Biochemist: The target is CsgE, a curli production assembly/transport component from Flavobacterium: MRGIITDDTKTKMGKDFYDRYYYKYNDIGINADKIVTIGEEYSFARNTAITVSIDNEVIYEFLARPDDEFLDAVAEESVNATFTYLKEKEKERKYFTQY

The starting binder is a 126-residue nanobody: EVQLLESGGGEVQPGGSLRLSCAASGFTLSTYVTSWYRQAPGKQREWVSTIFVIGSISYAESVKGRFTISRDNAKNTLYLQMSSLRAEDTAVYYCAAKDPSEGPVNVRSLSDGAYWGQGTLVTVKP

A model of the two together, with the target as the first chain:
């Protein structure tokens, strides 16, 4: 089964981030057998926190801002963080299974 | 102003347990993303575990099932309960915190603006 990006966002801004993430994710051609979830929860300070999770493990979190440049930057960085996380998870498994 | 002070390190036999503490002052710990990192001699600093602002917890694969991160908001203190310790866990352990309003948080690498403690040494005897 190829990777799935689930949209669990709650606001228009969260959906905007999800769309940017989805486009950038597909653009770099990541083909991982993992479930990515874009989540959104209200924080105590009236902000929402947007998260990127891989198989229910949060790897990236930011407080949402209504700023196109910011949303594009965090989408790009979070896709790169996804790639790096998947690469490091595989490296850790190989190391761990050899010992 | 902002300070993180680790404690609880020491020497332990393989299979043993230790509990590390990180006392925070100058900010409310629950509003920051809080993490443990470690650095073994001659190696790069390595991510261990994180509690995110939303309360979700993530662990590095090498410690999953053996280490537990937790936070006591009343004491403004972050903990790392380590069990089933191995020689490979020998390192200086660092507490780190970042205000997510000052930028995004990547689980593997806290970006600019993170605060760090000075570290506490954990030695697992062979």
């Amino acid at each position: 089964m190829r990777g799935i990006i689930t949209d669990d966002t709650k606001t228009k801004m969260g959906k905007d981030f999800y769309d940017r993430y989805y486009y950038k994710y597909n653009d770099i051609g990541i083909n991982a057998d993992k479930i990515v979830t874009i989540g959104e929860e209200y924080s105590f300070a009236r902000n929402t926190a947007i998260t990127v999770s891989i198989d229910n493990e949060v790897i990236y979190e930011f407080l949402a801002r209504p700023d196109d440049e910011f949303l594009d930057a965090v989408a790009e960085e979070s896709v790169n963080a996804t790639f790096t996380y998947l690469k490091e998870k595989e490296k850790e498994r190989k190391y761990f299974t050899q010992y | 102003e902002v300070q993180l002070l680790e404690s609880g390190g020491g020497e332990v036999q393989p299979g043993g347990s230790l509990r590390l503490s990180c006392a925070a002052s100058g900010f409310t710990l629950s509003t920051y993303v809080t993490s443990w990192y470690r650095q073994a001699p001659g190696k790069q600093r390595e991510w261990v575990s994180t509690i995110f602002v939303i309360g979700s917890i993530s662990y590095a694969e090498s410690v999953k099932g053996r280490f537990t991160i937790s936070r006591d908001n009343a004491k403004n203190t972050l903990y790392l309960q380590m069990s089933s310790l191995r020689a490979e866990d020998t390192a200086v352990y660092y507490c780190a915190a970042k205000d997510p309003s000052e930028g995004p948080v990547n689980v593997r690498s806290l970006s600019d603006g993170a605060y760090w403690g000075q570290g506490t040494l954990v030695t697992v005897k062979p």

Where do they meet?

Structural biologist: Mainly along the target strand from Glu57 to Leu63, with each chain numbered sequentially rather than by an antibody scheme. The binder's CDR3 pairs with that strand's backbone and reaches the helical target residues Val74 and Tyr85. CDR2 contacts the same strand, plus target Glu41 and Thr51. However plausible they sound, all these structures and binding effects are computed, not measured.

Biochemist: In the first trial, would p.Pro100Leu be a gain or a loss for binding?

Structural biologist: A predicted gain. Pro100, in CDR3, rests against target Leu63 alone, whereas leucine spans Glu61, Phe62 and Leu63. Binder Val53 stops packing against target Glu61, but the longer hydrophobic side chain probably covers enough of the strand to compensate. This becomes the baseline.

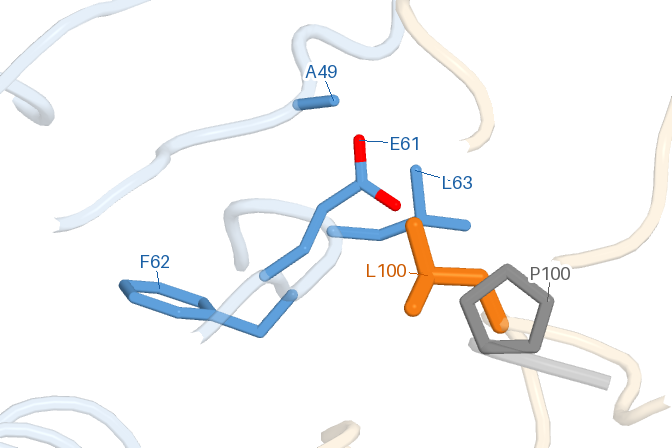
The p.Pro100Leu edit is shown with the old side chain gray, the new one orange, and target Ala49, Glu61, Phe62 and Leu63 blue. In every panel, a dashed line is a polar contact in that particular model; the discussion ignores those that don't recur across predictions.

Biochemist: Tell me what p.Leu100Phe does to affinity.

Structural biologist: It lowers predicted affinity sharply. Leucine lies across three target residues, but the phenylalanine variant cannot be placed reliably, so there are no new contacts to interpret. The ring may be too bulky. Leu100 stays.

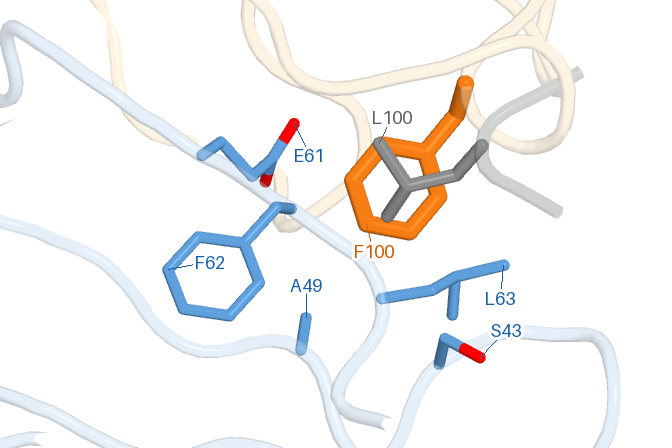
Target Ser43, Ala49, Glu61, Phe62 and Leu63 appear with p.Leu100Phe.

Biochemist: And p.Ser58Lys in CDR2: good idea or bad idea for binding?

Structural biologist: Bad idea; modelled binding drops steeply. Binder Ser58 sits against target Glu57 and hydrogen-bonds to the backbone of target Val58. Lysine might seem a natural partner for the glutamate, but it yields no dependable binding arrangement. I suspect the position needs something short. The baseline stands.

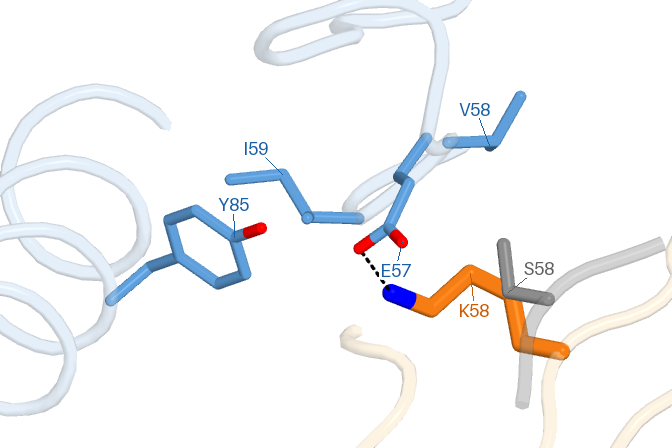
The p.Ser58Lys edit is drawn with target Glu57, Val58, Ile59 and Tyr85.

Biochemist: Would p.Val105Ile be a gain or a loss?

Structural biologist: A loss, as computed. This CDR3 position makes a backbone-to-backbone hydrogen bond with target Glu61 whichever side chain it carries, so the contacts don't explain why an extra carbon hurts. Valine remains.

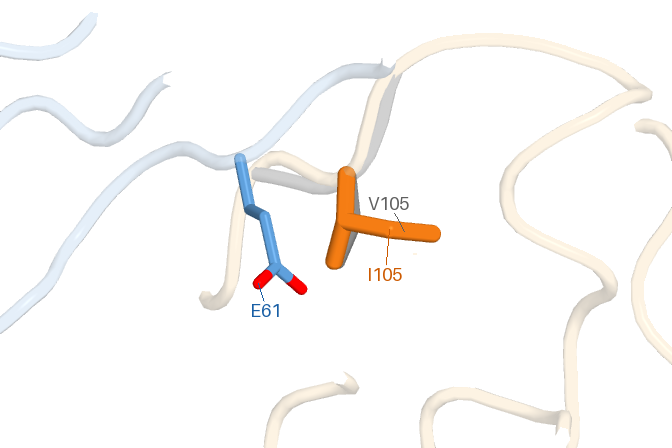
Target Glu61 is shown beside p.Val105Ile.

Biochemist: What does p.Phe52Tyr do to affinity?

Structural biologist: It is predicted to lower it. Both rings lie against target Val58 and Glu61 from CDR2. Tyrosine adds a hydrogen bond to the Val58 backbone, and binder Pro104 picks up target Phe62. Perhaps stripping water from the hydroxyl costs more than those contacts return. The baseline keeps Phe52.

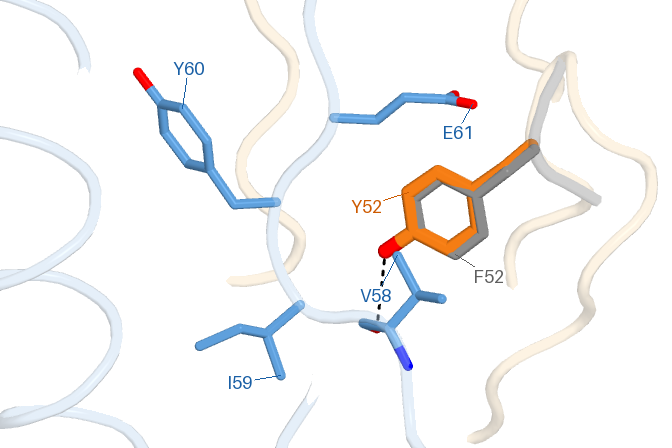
The p.Phe52Tyr edit appears with target Val58, Ile59, Tyr60 and Glu61.

Biochemist: Then p.Phe52Leu: good idea or bad?

Structural biologist: Bad; expected binding falls. Leucine still touches target Val58 and Glu61, but binder Ile54 loses target Thr51, and binder Ser58 loses its hydrogen bond. A new salt bridge from binder Arg108 to target Glu57 doesn't rescue it. The flat ring may help seat the rest of CDR2, and it stays.

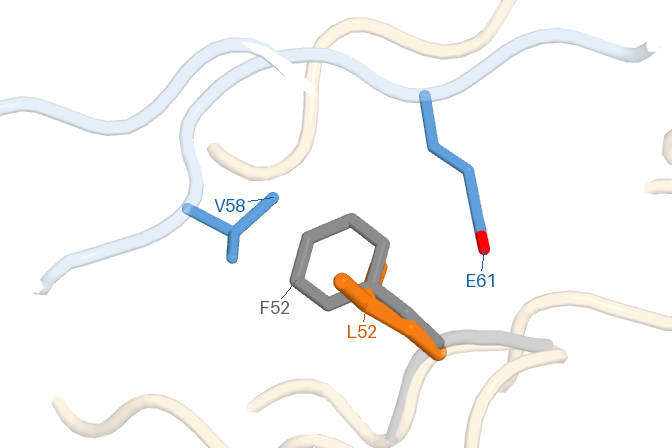
Target Val58 and Glu61 accompany p.Phe52Leu.

Biochemist: Is p.Val53Thr a gain or a loss for binding?

Structural biologist: A computed gain. Val53, in CDR2, offers only a hydrogen bond from its backbone to target Glu61. Threonine keeps that, adds side-chain hydrogen bonds to target Ser43 and Glu61, and packs against target Phe44 and Glu61. It is nearly valine's shape, with a hydroxyl replacing one methyl, which seems to suit this partly polar patch. Thr53 joins Leu100 in the baseline.

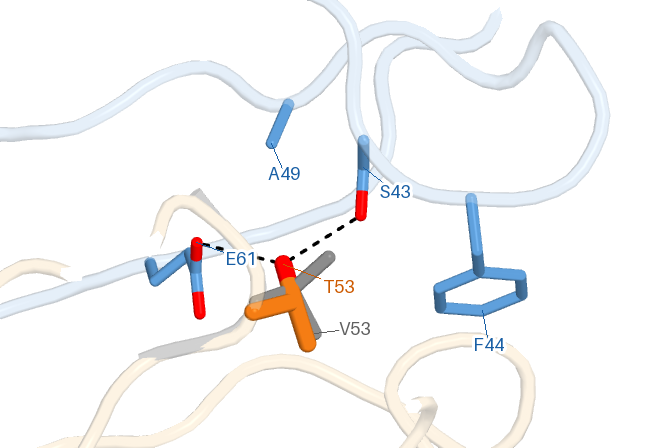
The p.Val53Thr edit is shown with target Ser43, Phe44, Ala49 and Glu61.

Biochemist: With Thr53 present, tell me what p.Leu100Phe does to affinity.

Structural biologist: It lowers it greatly in the prediction. The ring keeps leucine's contacts with target Glu61, Phe62 and Leu63 and also reaches Ala49. Those contacts don't account for the loss, though a rigid ring might fit awkwardly while touching more. Leucine is retained.

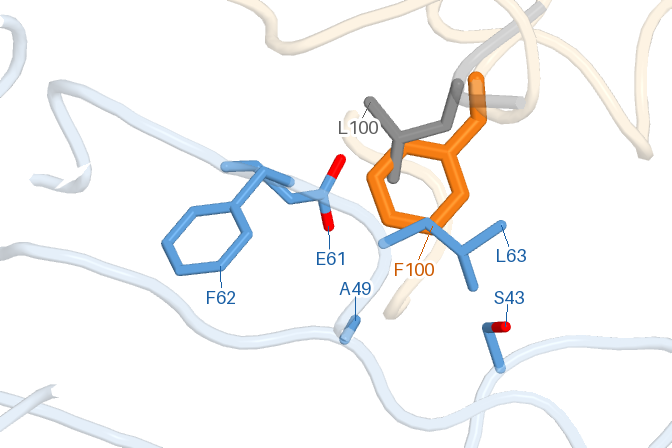
This view shows p.Leu100Phe with target Ser43, Ala49, Glu61, Phe62 and Leu63.

Biochemist: How about p.Ser58Asp: good idea or bad?

Structural biologist: Bad; predicted binding is far weaker. Aspartate preserves serine's packing and its hydrogen bond to the target Val58 backbone, but puts a negative charge beside target Glu57. Repulsion is the likely cost, even though binder Arg108 gains a salt bridge to that glutamate. Ser58 stays.

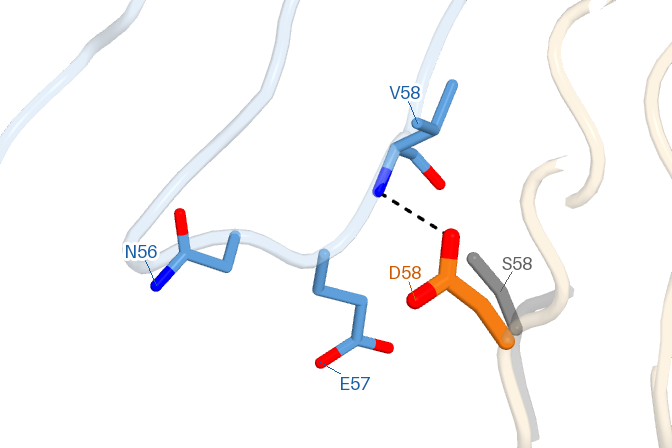
Target Asn56, Glu57 and Val58 are drawn with p.Ser58Asp.

Biochemist: Would p.Arg108Leu, in CDR3, be a gain or a loss?

Structural biologist: A modelled gain. In the baseline, Arg108 lies against target Glu88 and forms a salt bridge with it. Leucine instead settles onto the helix at target Thr84 and Tyr85. Binder Phe52 also gains target Ile59, and binder Lys64 is no longer near the like charge of target Lys89. Exposed salt bridges often contribute little, so nonpolar packing may be the better trade. Leu108 is carried forward.

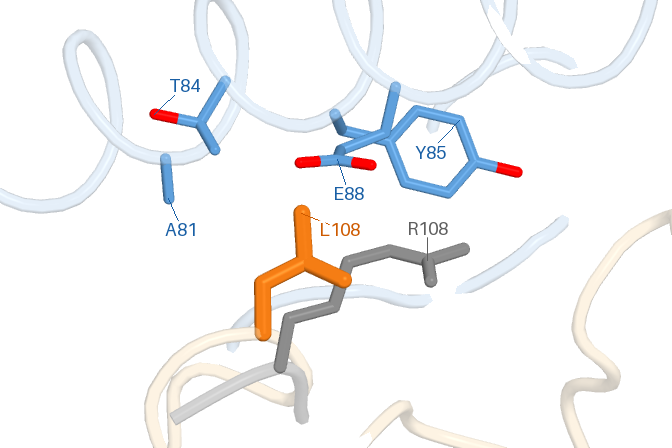
The p.Arg108Leu edit appears with target Ala81, Thr84, Tyr85 and Glu88.

Biochemist: Tell me what p.Ser56Gly does to affinity.

Structural biologist: Computed affinity falls a long way. Ser56, in CDR2, only grazes target Val58, and glycine makes no consistent contact. Its neighbours lose more: binder Phe52 leaves target Ile59, binder Thr53 loses its hydrogen bond to target Ser43, and the backbone of binder Ile54 loses its bond to target Glu61. Glycine's flexibility probably loosens the loop. The baseline is unchanged.

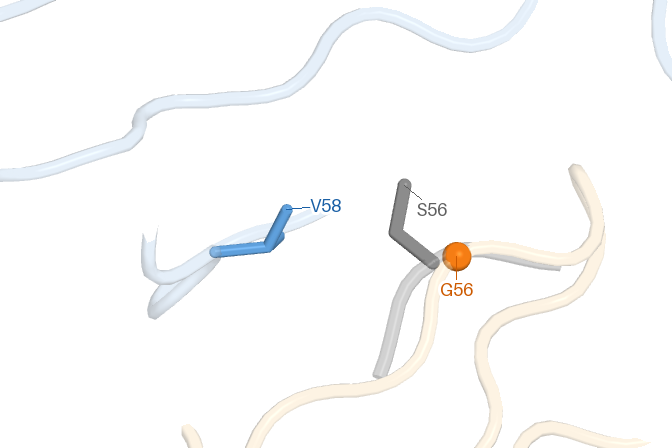
Target Val58 is shown with p.Ser56Gly.

Biochemist: On this baseline, is p.Phe52Leu a good idea or a bad one?

Structural biologist: A bad one, with a large predicted drop in binding. Phe52 now covers target Val58, Ile59 and Glu61, and leucine misses Ile59. Binder Ile54 also loses target Thr51, and binder Leu108 loses target Thr84. The ring may have more packing to support than before. It is kept.

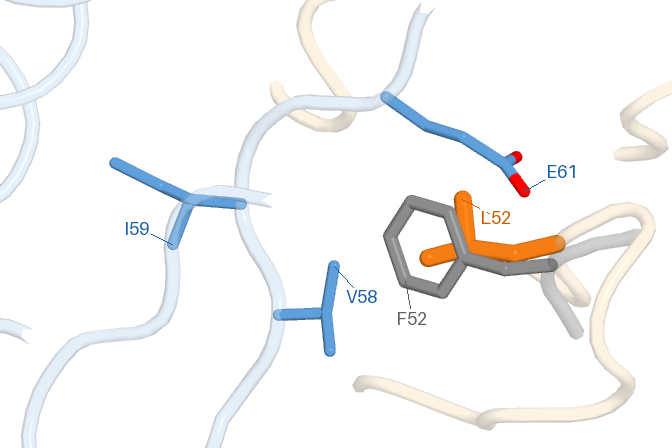
The p.Phe52Leu edit is drawn with target Val58, Ile59 and Glu61.

Biochemist: Is p.Ser101Ala a gain or a loss?

Structural biologist: Neither; expected binding is about the same. Either residue at this CDR3 position just brushes target Leu63, suggesting the hydroxyl matters little. Binder Thr31, in CDR1, loses its contact with target Phe44 at no evident cost. The baseline keeps serine.

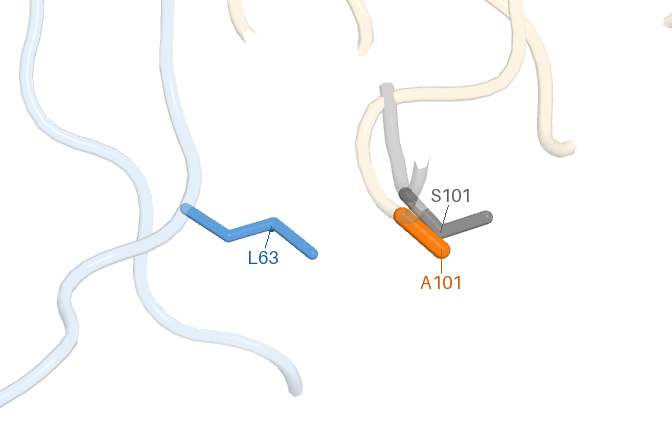
Target Leu63 appears beside p.Ser101Ala.

Biochemist: What does p.Ser58Ala do to affinity?

Structural biologist: It lowers modelled affinity. Alanine rests against target Glu57 but has no hydroxyl to bond with the target Val58 backbone. Binder Phe52 also loses target Ile59, and binder Lys64 again approaches target Lys89. Being small is apparently not enough here, so Ser58 remains.

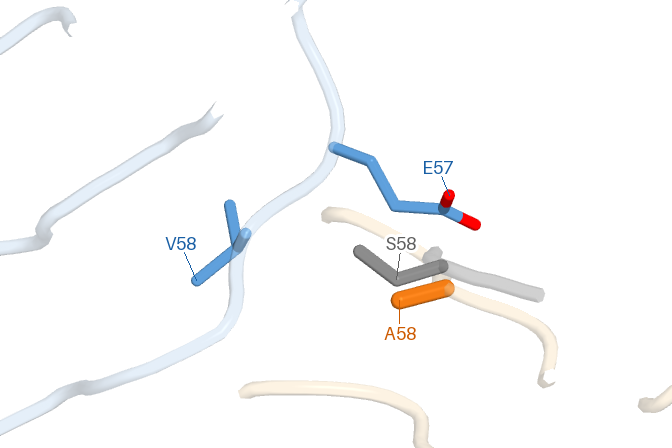
The p.Ser58Ala edit is shown with target Glu57 and Val58.

Biochemist: And p.Phe52Arg: good idea or bad for binding?

Structural biologist: Bad; binding is predicted to drop heavily. Arginine forms salt bridges with target Glu41 and Glu61, but of the ring's packing partners it keeps only Val58. Binder Thr53 loses target Ser43 and Phe44, and binder Thr31 loses Phe44 too. Charge pairing seems a poor substitute for the ring's fit. Phe52 stays.

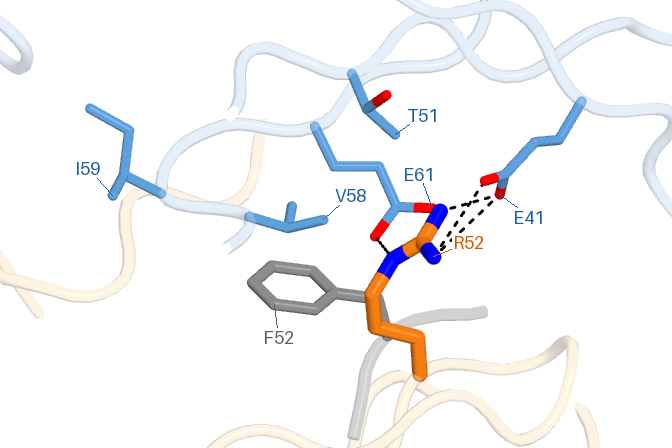
Target Glu41, Thr51, Val58, Ile59 and Glu61 are drawn with p.Phe52Arg.

Biochemist: With Leu108 in place, would p.Leu100Phe be a gain or a loss?

Structural biologist: A large computed loss. Phenylalanine again adds target Ala49 to leucine's partners, so lost contacts are not the explanation. The same result on three baselines suggests a limit on size or shape. Leu100 remains.

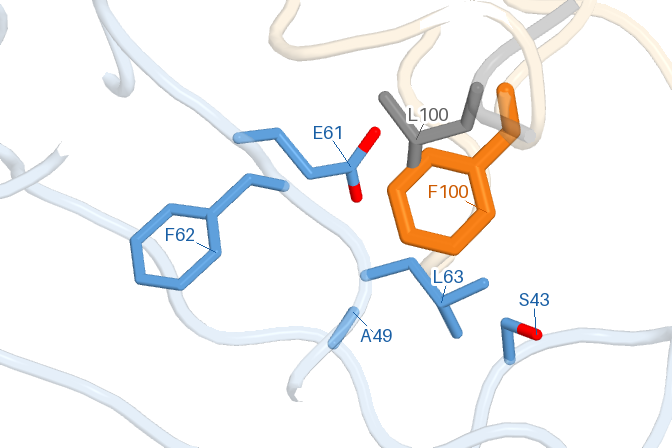
The p.Leu100Phe edit appears alongside target Ser43, Ala49, Glu61, Phe62 and Leu63.

Biochemist: Tell me what p.Thr53Val does to affinity.

Structural biologist: It is expected to lower it. Valine keeps the contact with target Phe44 and the backbone bond to target Glu61, but gives up both hydroxyl hydrogen bonds and the packing against Glu61. Binder Lys64 also nears target Lys89 again. That points to the hydroxyl as threonine's advantage, and Thr53 is retained.

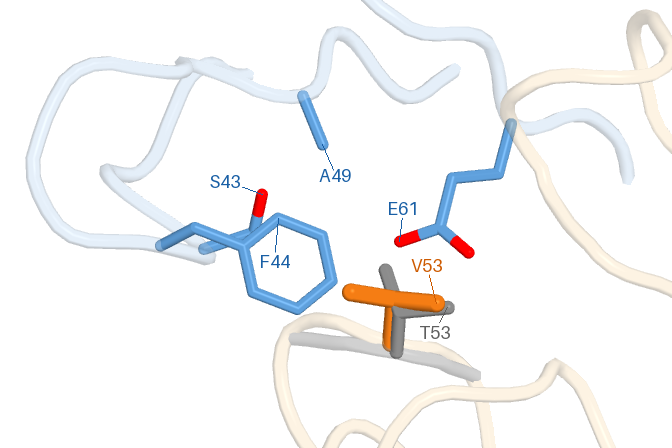
Target Ser43, Phe44, Ala49 and Glu61 accompany p.Thr53Val.

Biochemist: Which design ranks highest overall?

Structural biologist: The one carrying p.Val53Thr/p.Pro100Leu/p.Arg108Leu. It is predicted to bind far better than the start, with a confidently modelled interface. Its sequence is: EVQLLESGGGEVQPGGSLRLSCAASGFTLSTYVTSWYRQAPGKQREWVSTIFTIGSISYAESVKGRFTISRDNAKNTLYLQMSSLRAEDTAVYYCAAKDLSEGPVNVLSLSDGAYWGQGTLVTVKP

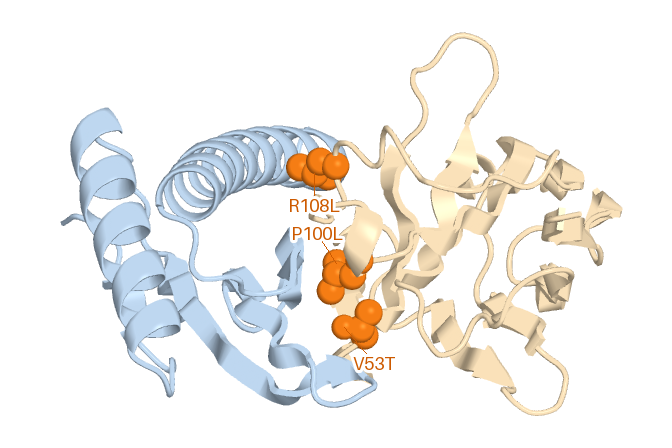
The whole final complex shows the target in pale blue, the binder in pale orange, and the side chains that differ from the start as orange spheres.

Biochemist: So what does this target want from a binder?

Structural biologist: The predictions favor a binder that holds the target's Glu57 to Leu63 strand with both CDR2 and CDR3. In CDR3, Val105 and Val107 pair with the backbone of target Glu61 and Ile59. On either side, medium-sized aliphatic residues do best among those tried: Leu100 across the strand, and Leu108 on target Thr84 and Tyr85.

In CDR2, they favor a plain aromatic ring at 52, threonine at 53 to bond with target Ser43 and Glu61, and a small, neutral hydrogen-bond donor at 58. Binder Ser56 is worth keeping despite its slight contact, probably for the loop's shape, while position 101 tolerates alanine.

They disfavor phenylalanine at 100, isoleucine at 105, glycine at 56, alanine or either charge at 58, and tyrosine, leucine or arginine at 52. Although the site is rich in glutamates, neither added positive charge improves predicted binding. Well-fitted nonpolar side chains and precisely placed hydroxyls fare better.